Scientist: The target is a threonyl-tRNA synthetase editing domain-containing protein: MKLLFIHSEWMKYEVRKKTKIAQRLEEKDKKKKFGQVLVVKICAESKDENKDDILEKTARNIKDIAKKVGESNIVLFPFAHLSDDLSNPVFALELIKNLKKCLEKSGYIVDTVPFGWVKKWSLETKGHPLAVLSRRL

The starting minibinder is: SPNRKLSSKEQDKVNRAFLGILRIRSGGKKAASKKFKAEYEKAKKDYLNNKINLEQFAKILLKAGKKAFGAKVMEGATELLKEIIAQ

Predicted complex (target, then binder):
């Protein structure tokens, strides 16, 4: 599991092209803009499929960073470019869906970037010492 | 249902991903995972020895999964297994 955290003034995306693994989307989910947000780029790796605690450990790391930067808004961003050893995409999507539920139960406001679409995206970092962090699980 | 026979390596990858999903949905409950794993390994052996086909394997996994994890964890599991195989 590789995570890249970007505490952002804003973030936006627009889907451009389907891939073979594209999740079905409603029109409202094809393009979104977020204000102040903790962007969490997530790459599930093949070894994560065998880890009993991967959901709990990932959620704990996200909550730890969110608390440190004082952010209640979270966007989970599937981002396969963080690793050469990817999990099965069905596992990755299921993990992200359950991460959203887990973080919402902890009181966070959580959304997800569409899985399996080529996307146009941009953000502005908040530019403080903890604005860009990484975790490897 | 899948229309092709999977290689031993492909079967291992499919099964690892599917078991990973069940662990996630069950909150990592080791006792339920142990019980399901025993029934899973038996069904996998029967599939690799051509005693059952992939559809029969999926049905055995779904039945064993409902017993071990409950119906809520197994919700949509047939479609997830099909999607894993299709990739």
């Amino acid at each position: 599991m590789k995570l890249l955290f970007i505490h952002s003034e804003w973030m936006k995306y627009e889907v451009r092209k389907k891939t073979k693994i594209a999740q079905r989307l409603e029109e409202k989910d094809k393009k979104k803009k977020f204000g102040q947000v903790l962007v969490v780029k997530i790459c599930a790796e093949s070894k994560d499929e065998n880890k009993d605690d991967i959901l709990e450990k990932t959620a704990r790391n996200i909550k730890d960073i969110a608390k440190k930067v004082g952010e209640s808004n979270i966007v989970l961003f599937p981002f396969a470019h963080l690793s050469d050893d990817l999990s099965n995409p069905v596992f990755a999507l299921e993990l992200i869906k359950n991460l959203k539920k887990c973080l919402e139960k902890s009181g966070y406001i959580v959304d997800t970037v569409p899985f399996g679409w080529v996307k146009k995206w941009s953000l502005e970092t908040k530019g403080h010492p903890l604005a860009v962090l990484s975790r490897r699980l | 249902s899948p229309n092709r026979k999977l290689s031993s390596k492909e079967q291992d990858k499919v099964n690892r991903a599917f078991l990973g999903i069940l662990r996630i949905r069950s909150g990592g409950k080791k006792a339920a995972s142990k019980k399901f794993k025993a029934e899973y390994e038996k069904a996998k052996k029967d599939y690799l020895n051509n005693k059952i086909n992939l559809e029969q394997f999926a049905k055995i996994l779904l039945k064993a999964g409902k017993k071990a994890f409950g119906a809520k964890v197994m919700e949509g599991a047939t479609e997830l297994l099909k999607e894993i195989i299709a990739q």

Nothing here is measured in a lab; the structures are computed, and every outcome is a prediction.

The first mutant has A to L at position 17 and I to V at position 21, in the binder's first helix. A17 touches the target's N88, and I21 rests on its V90, F91 and E94. Is predicted binding preserved, improved or reduced?

Colleague: Greatly reduced, with no reliable bound arrangement. Leucine may crowd a tight spot, or valine may cover less of the nonpolar patch. We keep the starting design.

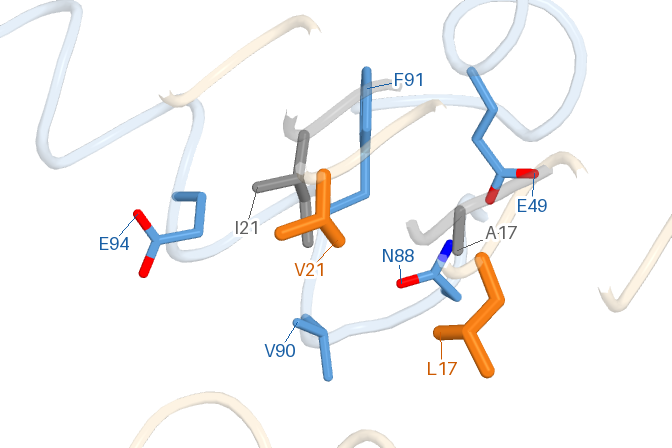
A to L at position 17 and I to V at position 21 near target N88, V90, F91 and E94, with old side chains gray, new ones orange and target residues blue. Only one of the repeated predictions is pictured each time, with dashes for its possible hydrogen bonds; the text follows the consensus of the predictions, so the two can differ.

Scientist: Take S to A at position 8 with I to L at position 24, in the same helix. S8 has no stable contact, while I24 meets the target's F91, L95 and N98. Does this retain, exceed or fall short of the start's predicted binding?

Colleague: It exceeds it and becomes the current lead. A8 stays off the interface. L24 keeps the target's F91 and L95, trading N98 for L55 and E94. Leucine's shape may suit this greasy patch better, though alanine's preference for helices could also contribute.

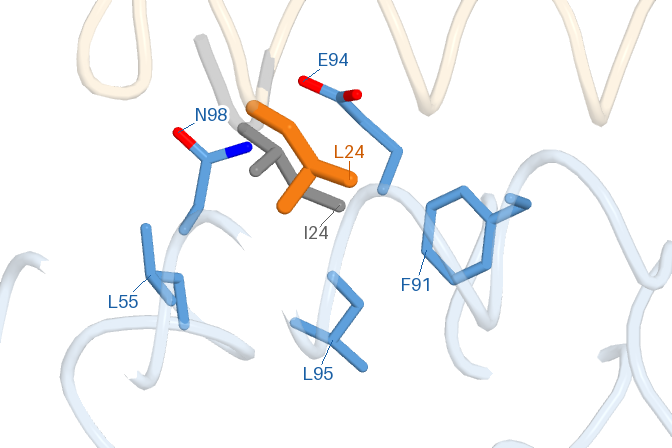
I to L at position 24, with target L55, F91, E94, L95 and N98.

Scientist: Is predicted binding impaired by I to T at position 60 with I to A at position 84? I60, in the third helix, makes no regular target contact; I84, in the fourth, lies against the target's N88 and V90.

Colleague: Yes, severely. T60 remains off the interface, and A84 only grazes the target's N88. Lost nonpolar packing is a plausible cause, but polar threonine could also unsettle the binder's fold.

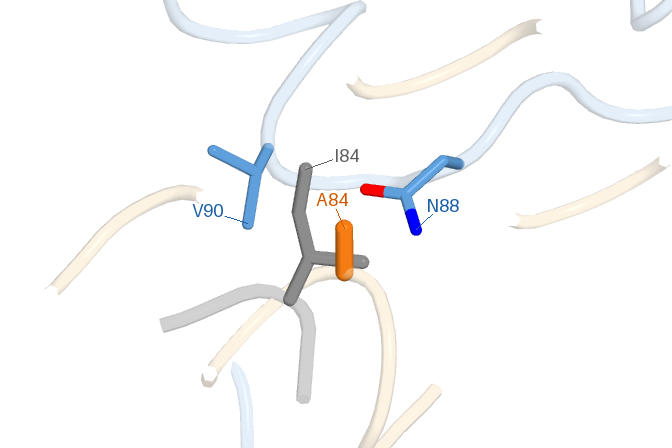
I to A at position 84, with target N88 and V90.

Scientist: How does predicted binding fare with L to N at position 19, in the first helix, and M to A at position 74, in a loop? Neither residue consistently touches the target.

Colleague: It is reduced. The replacements make no lasting contacts either, so the interface offers no explanation. Removing two sizeable hydrophobic side chains might weaken the binder's own packing.

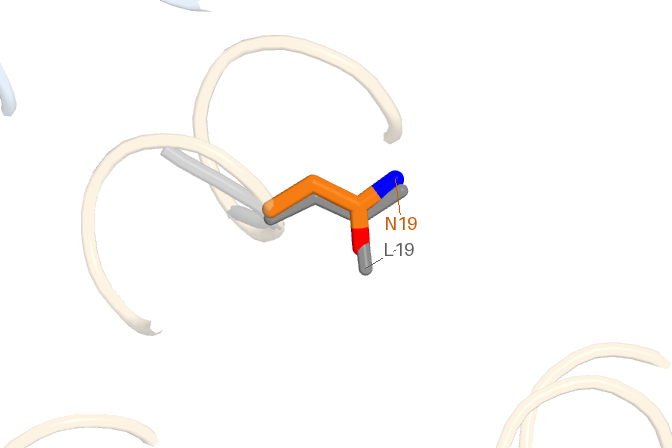
L to N at position 19, with no target residue close enough to draw.

Scientist: In the first helix, R23 hydrogen bonds to the backbone of the target's E49, and packs against and forms a salt bridge with its D52. How does R to M at position 23 compare with the current lead?

Colleague: It exceeds it in predicted binding and takes over as the current lead. M23 loses both polar interactions but still leans on the target's D52. Perhaps a long side chain's packing matters most here, and methionine supplies it without a charge that must shed water.

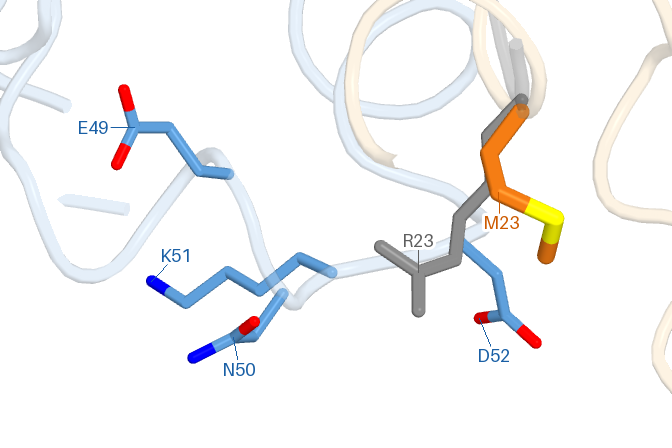
R to M at position 23, with target E49, N50, K51 and D52.

Scientist: Does E to K at position 75 with I to A at position 84 impair modelled binding? E75 is a loop residue off the interface, and I84 now packs against the target's V90.

Colleague: Yes, heavily. K75 finds no partner, and A84 only brushes the target's N88 and V90, although binder Q87 picks up N88. The shortened side chain is again a suspect, but the charge reversal could matter too.

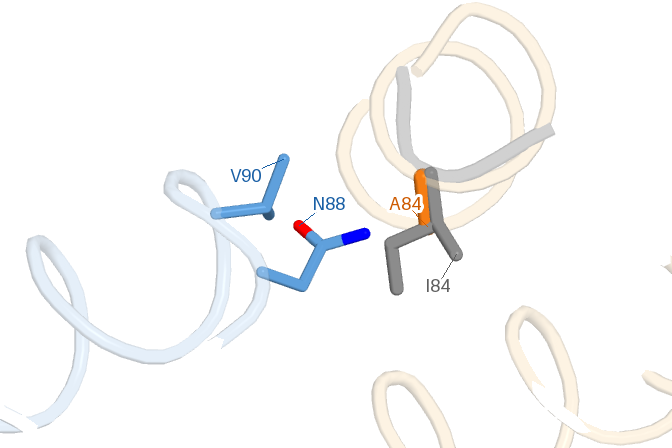
I to A at position 84, with target N88 and V90.

Scientist: Is predicted binding preserved, improved or reduced by N to D at position 3, a loop residue with no regular target contact?

Colleague: Preserved. D3 also stays off the interface, which probably explains why the added charge matters little. The current lead keeps N3.

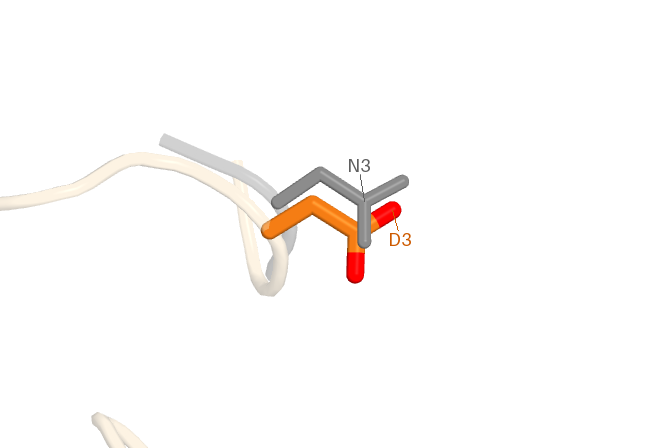
N to D at position 3, with no target residue within drawing range.

Scientist: Consider R to S at position 16 with G to Q at position 20, in the first helix. R16 touches the target's E49 and N50, forming a salt bridge with E49, while G20 skims its E49 and F91. Does this match the current lead?

Colleague: It falls far short in predicted binding, with no trustworthy placement. Serine cannot supply the salt bridge, and glutamine may not fit where glycine lets the helix approach closely. Either could be responsible.

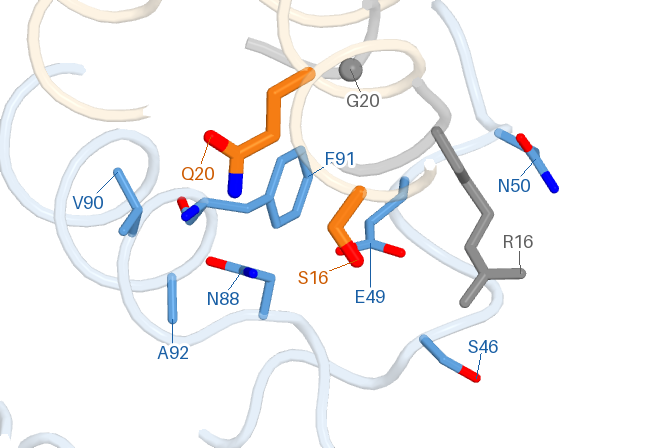
R to S at position 16 and G to Q at position 20, overlaid on the earlier pose, near target E49, N50 and F91.

Scientist: Is predicted binding impaired by I to A at position 84 alone, changing the residue that rests on the target's V90?

Colleague: Yes, sharply. A84 hardly reaches the target's N88 and V90, and binder Q87's new contact with N88 does not compensate. This mutation suffices for a large loss, so it could account for both earlier pairs containing it. The target's V90 seems to need a substantial nonpolar partner.

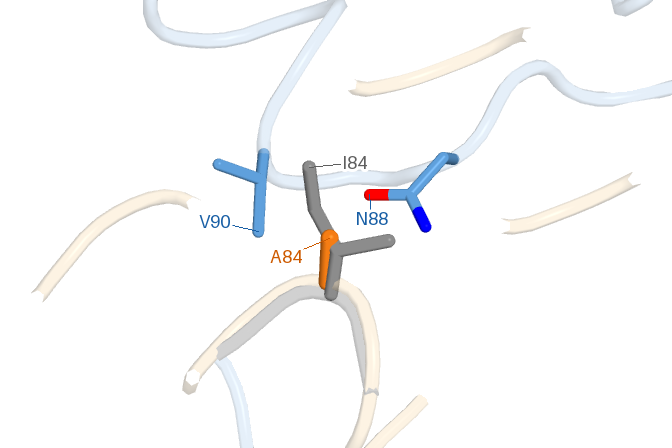
I to A at position 84, beside target N88 and V90.

Scientist: What happens to predicted binding with G to L at position 20 and Q to S at position 87? G20 lightly touches the target's E49 and F91, and Q87, the binder's terminal residue, sits against its P89.

Colleague: It is greatly reduced, and no convincing complex emerges. Both mutants that enlarge position 20 lose their placement, suggesting little room there. Each carries another mutation, though, and serine may be too short to reach the target's proline.

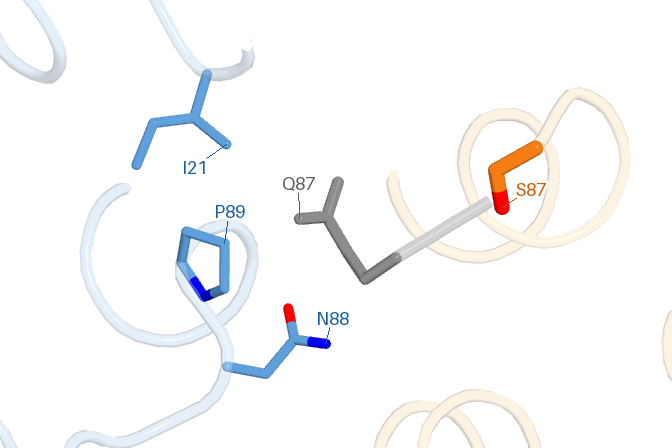
Q to S at position 87, overlaid on the earlier pose, with target I21, N88 and P89.

Scientist: Take L to F at position 24 and Q to W at position 87. L24 contacts the target's F91, E94 and L95, and Q87 its P89. Does this retain, exceed or fall short of the current lead's predicted binding?

Colleague: It falls far short. F24 reaches the target's I54, L55, F91 and L95, and W87 its N88 and P89. These broader contacts don't explain the loss; possibly one of the rigid rings strains the fit.

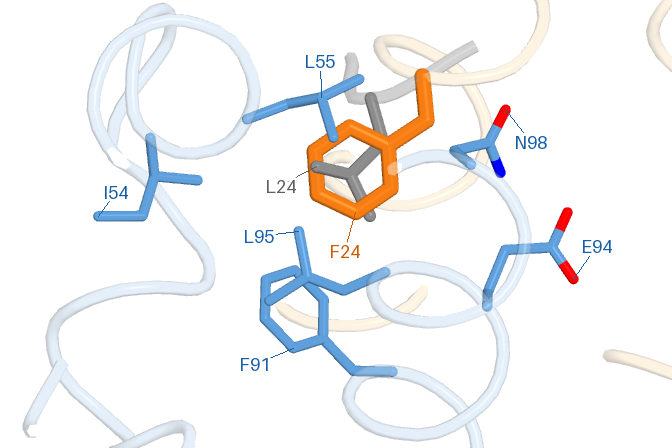
L to F at position 24, with target I54, L55, F91, E94 and L95.

Scientist: E83, in the fourth helix, just grazes the target's V90. Does E to L at position 83 impair predicted binding?

Colleague: No, it's preserved. L83 is similarly distant, while binder L80 gains contact with the target's E94. Position 83 seems too peripheral for a greasy side chain to pay off, and the current lead keeps E83.

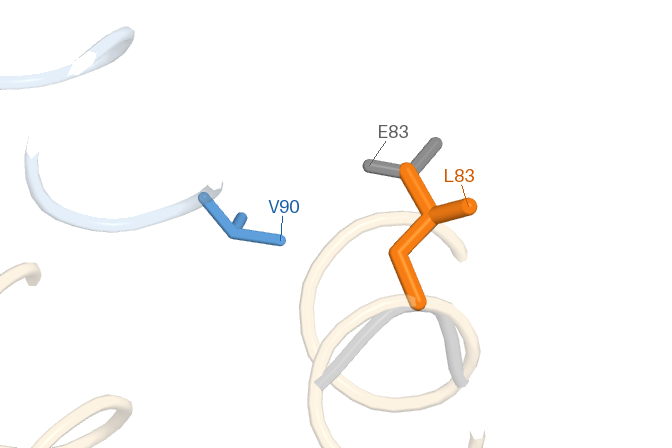
E to L at position 83, with target V90.

Scientist: A17 sits against the target's N88. Is predicted binding preserved, improved or reduced by A to K at position 17?

Colleague: Greatly reduced, with no dependable docking. This time position 17 changes alone. Since the earlier leucine-containing mutant also loses its placement, limited space is a likelier common explanation than charge.

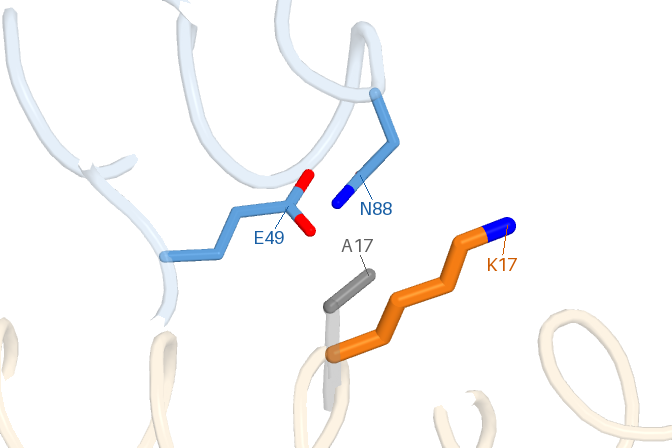
A to K at position 17, with target E49 and N88.

Scientist: How do R to V at position 16 and R to M at position 25 compare with the current lead? These first-helix arginines form salt bridges with the target's E49 and E94, respectively, and R16 also touches its N50.

Colleague: The mutant falls far short in predicted binding and has no credible bound position. Neutral side chains cannot pair with those glutamates, so the bridges may anchor the helix, though their separate contributions are unknown.

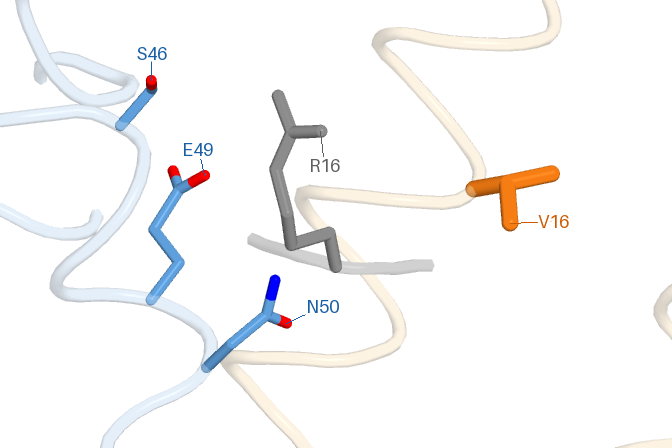
R to V at position 16, overlaid on the earlier pose, with target S46, E49 and N50.

Scientist: Is predicted binding impaired by M to R at position 23 with A to F at position 58? M23 leans on the target's D52; A58, in the third helix, is off the interface.

Colleague: Yes, impaired. R23 regains its hydrogen bond to the target's E49 backbone and its salt bridge with D52, and the backbone of binder A86 hydrogen bonds to target K20. F58 makes no stable target contact. The result agrees with the earlier preference for methionine, though F58 may share responsibility.

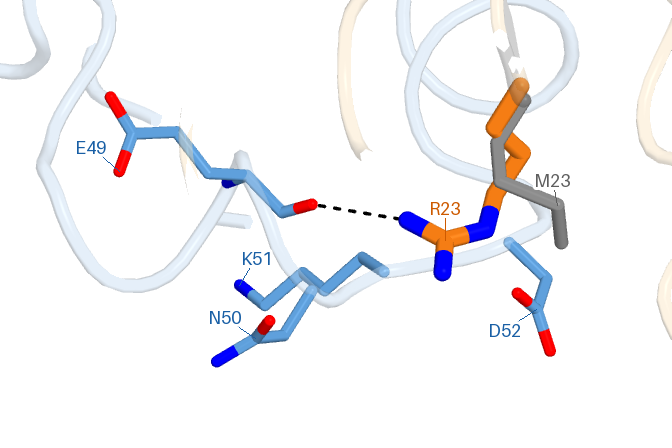
M to R at position 23, with target E49, N50, K51 and D52.

Scientist: Where does predicted binding go with E to P at position 83 and Q to Y at position 87? E83 brushes the target's V90, and Q87 meets its P89.

Colleague: Far down. P83 and Y87 keep those same contacts, but binder R16 stops packing against the target's E49 and N50. Proline may distort the fourth helix, or tyrosine may shift how the binder sits.

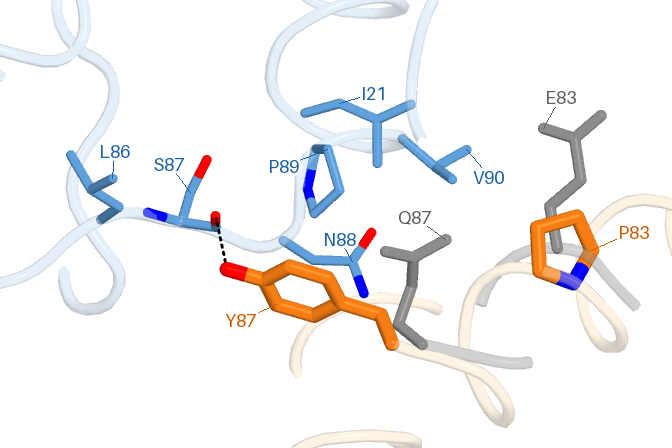
E to P at position 83 and Q to Y at position 87, near target N88, P89 and V90.

Scientist: With M23 resting on the target's D52, does M to A at position 23 retain, exceed or fall short of the current lead's predicted binding?

Colleague: It falls far short. A23 scarcely reaches the target's D52. Removing arginine's charge therefore seems insufficient to explain methionine's advantage; the position apparently needs length as well.

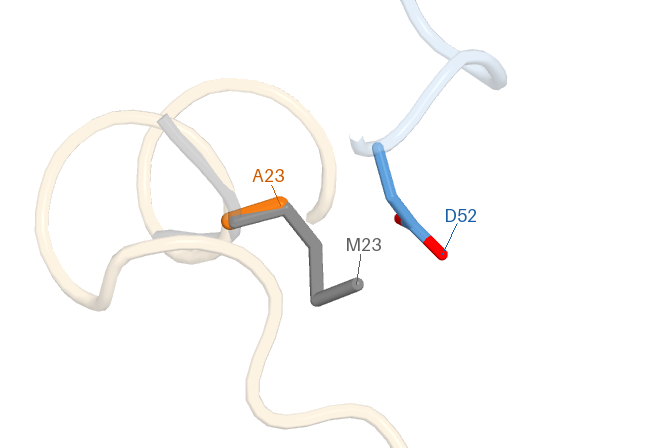
M to A at position 23, with target D52.

Scientist: K30, in the second helix, forms a salt bridge with the target's D52. Does K to N at position 30 impair predicted binding?

Colleague: Yes, drastically, leaving no reliable arrangement. Asparagine is shorter and neutral. With methionine at position 23, K30 provides the only salt bridge to that aspartate, which may explain its importance.

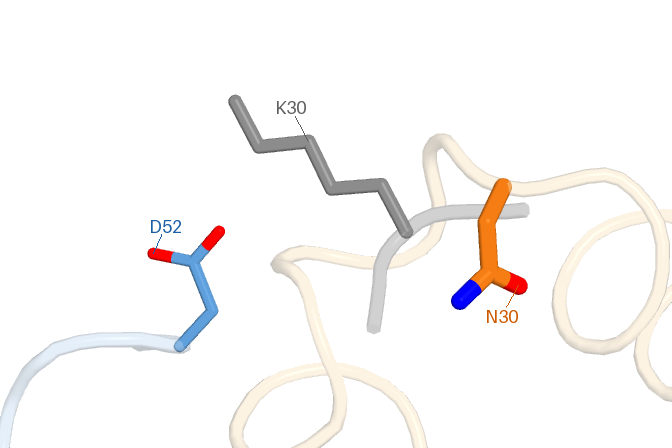
K to N at position 30, overlaid on the earlier pose, with target D52.

Scientist: Is predicted binding preserved, improved or reduced by F to L at position 36 with Y to H at position 47? Both are second-helix residues without regular target contacts.

Colleague: Greatly reduced. Neither replacement engages the target, yet the interface shifts. Binder G20 gains a backbone-to-backbone hydrogen bond with target E49, M23 picks up target N50 and K51, and L80 leaves target V90. The original aromatics may hold the binder's helices in position.

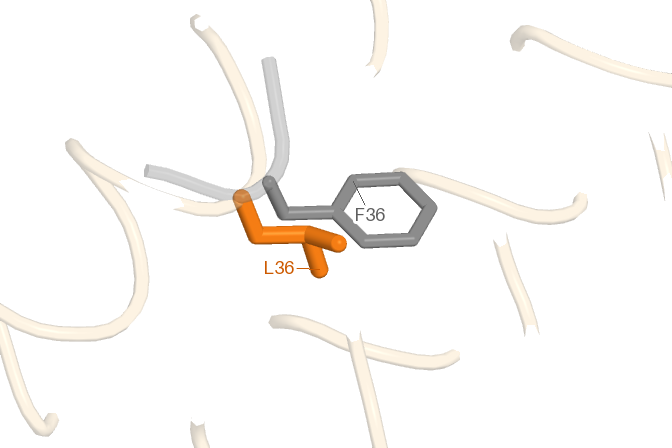
F to L at position 36, with the old binder overlaid on the new pose and no target residue close enough to draw.

Scientist: Which design is best overall?

Colleague: The current lead, carrying S to A at position 8, R to M at position 23 and I to L at position 24. It is predicted to bind far better than the start, with a confidently modelled interface: SPNRKLSAKEQDKVNRAFLGILMLRSGGKKAASKKFKAEYEKAKKDYLNNKINLEQFAKILLKAGKKAFGAKVMEGATELLKEIIAQ

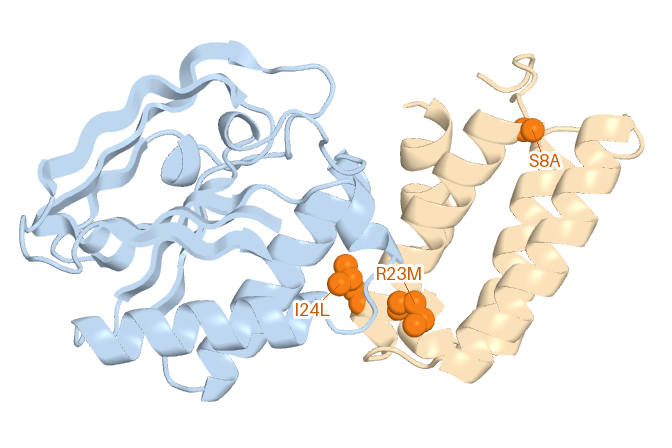
The final complex, with the target pale blue, the binder pale orange and side chains that differ from the start as orange spheres.

Scientist: What does this target want from a binder?

Colleague: The predictions favor nonpolar packing flanked by positive charges. Binder I21 and L24 cover the patch around the target's F91, while L80 and I84 meet its V90; shrinking I84 to alanine is costly. Binder R16, R25 and K30 pair with target E49, E94 and D52, with K30 the only one tested alone. Position 23 does best with long, neutral methionine. Position 17, and probably 20, should stay small, and no mutant replacing Q87 at the target's P89 holds up.

The predictions also argue against added aromatics at binder positions 24 and 87, proline in the fourth helix, and trimming large hydrophobic residues away from the interface, although those lessons all come from paired mutations.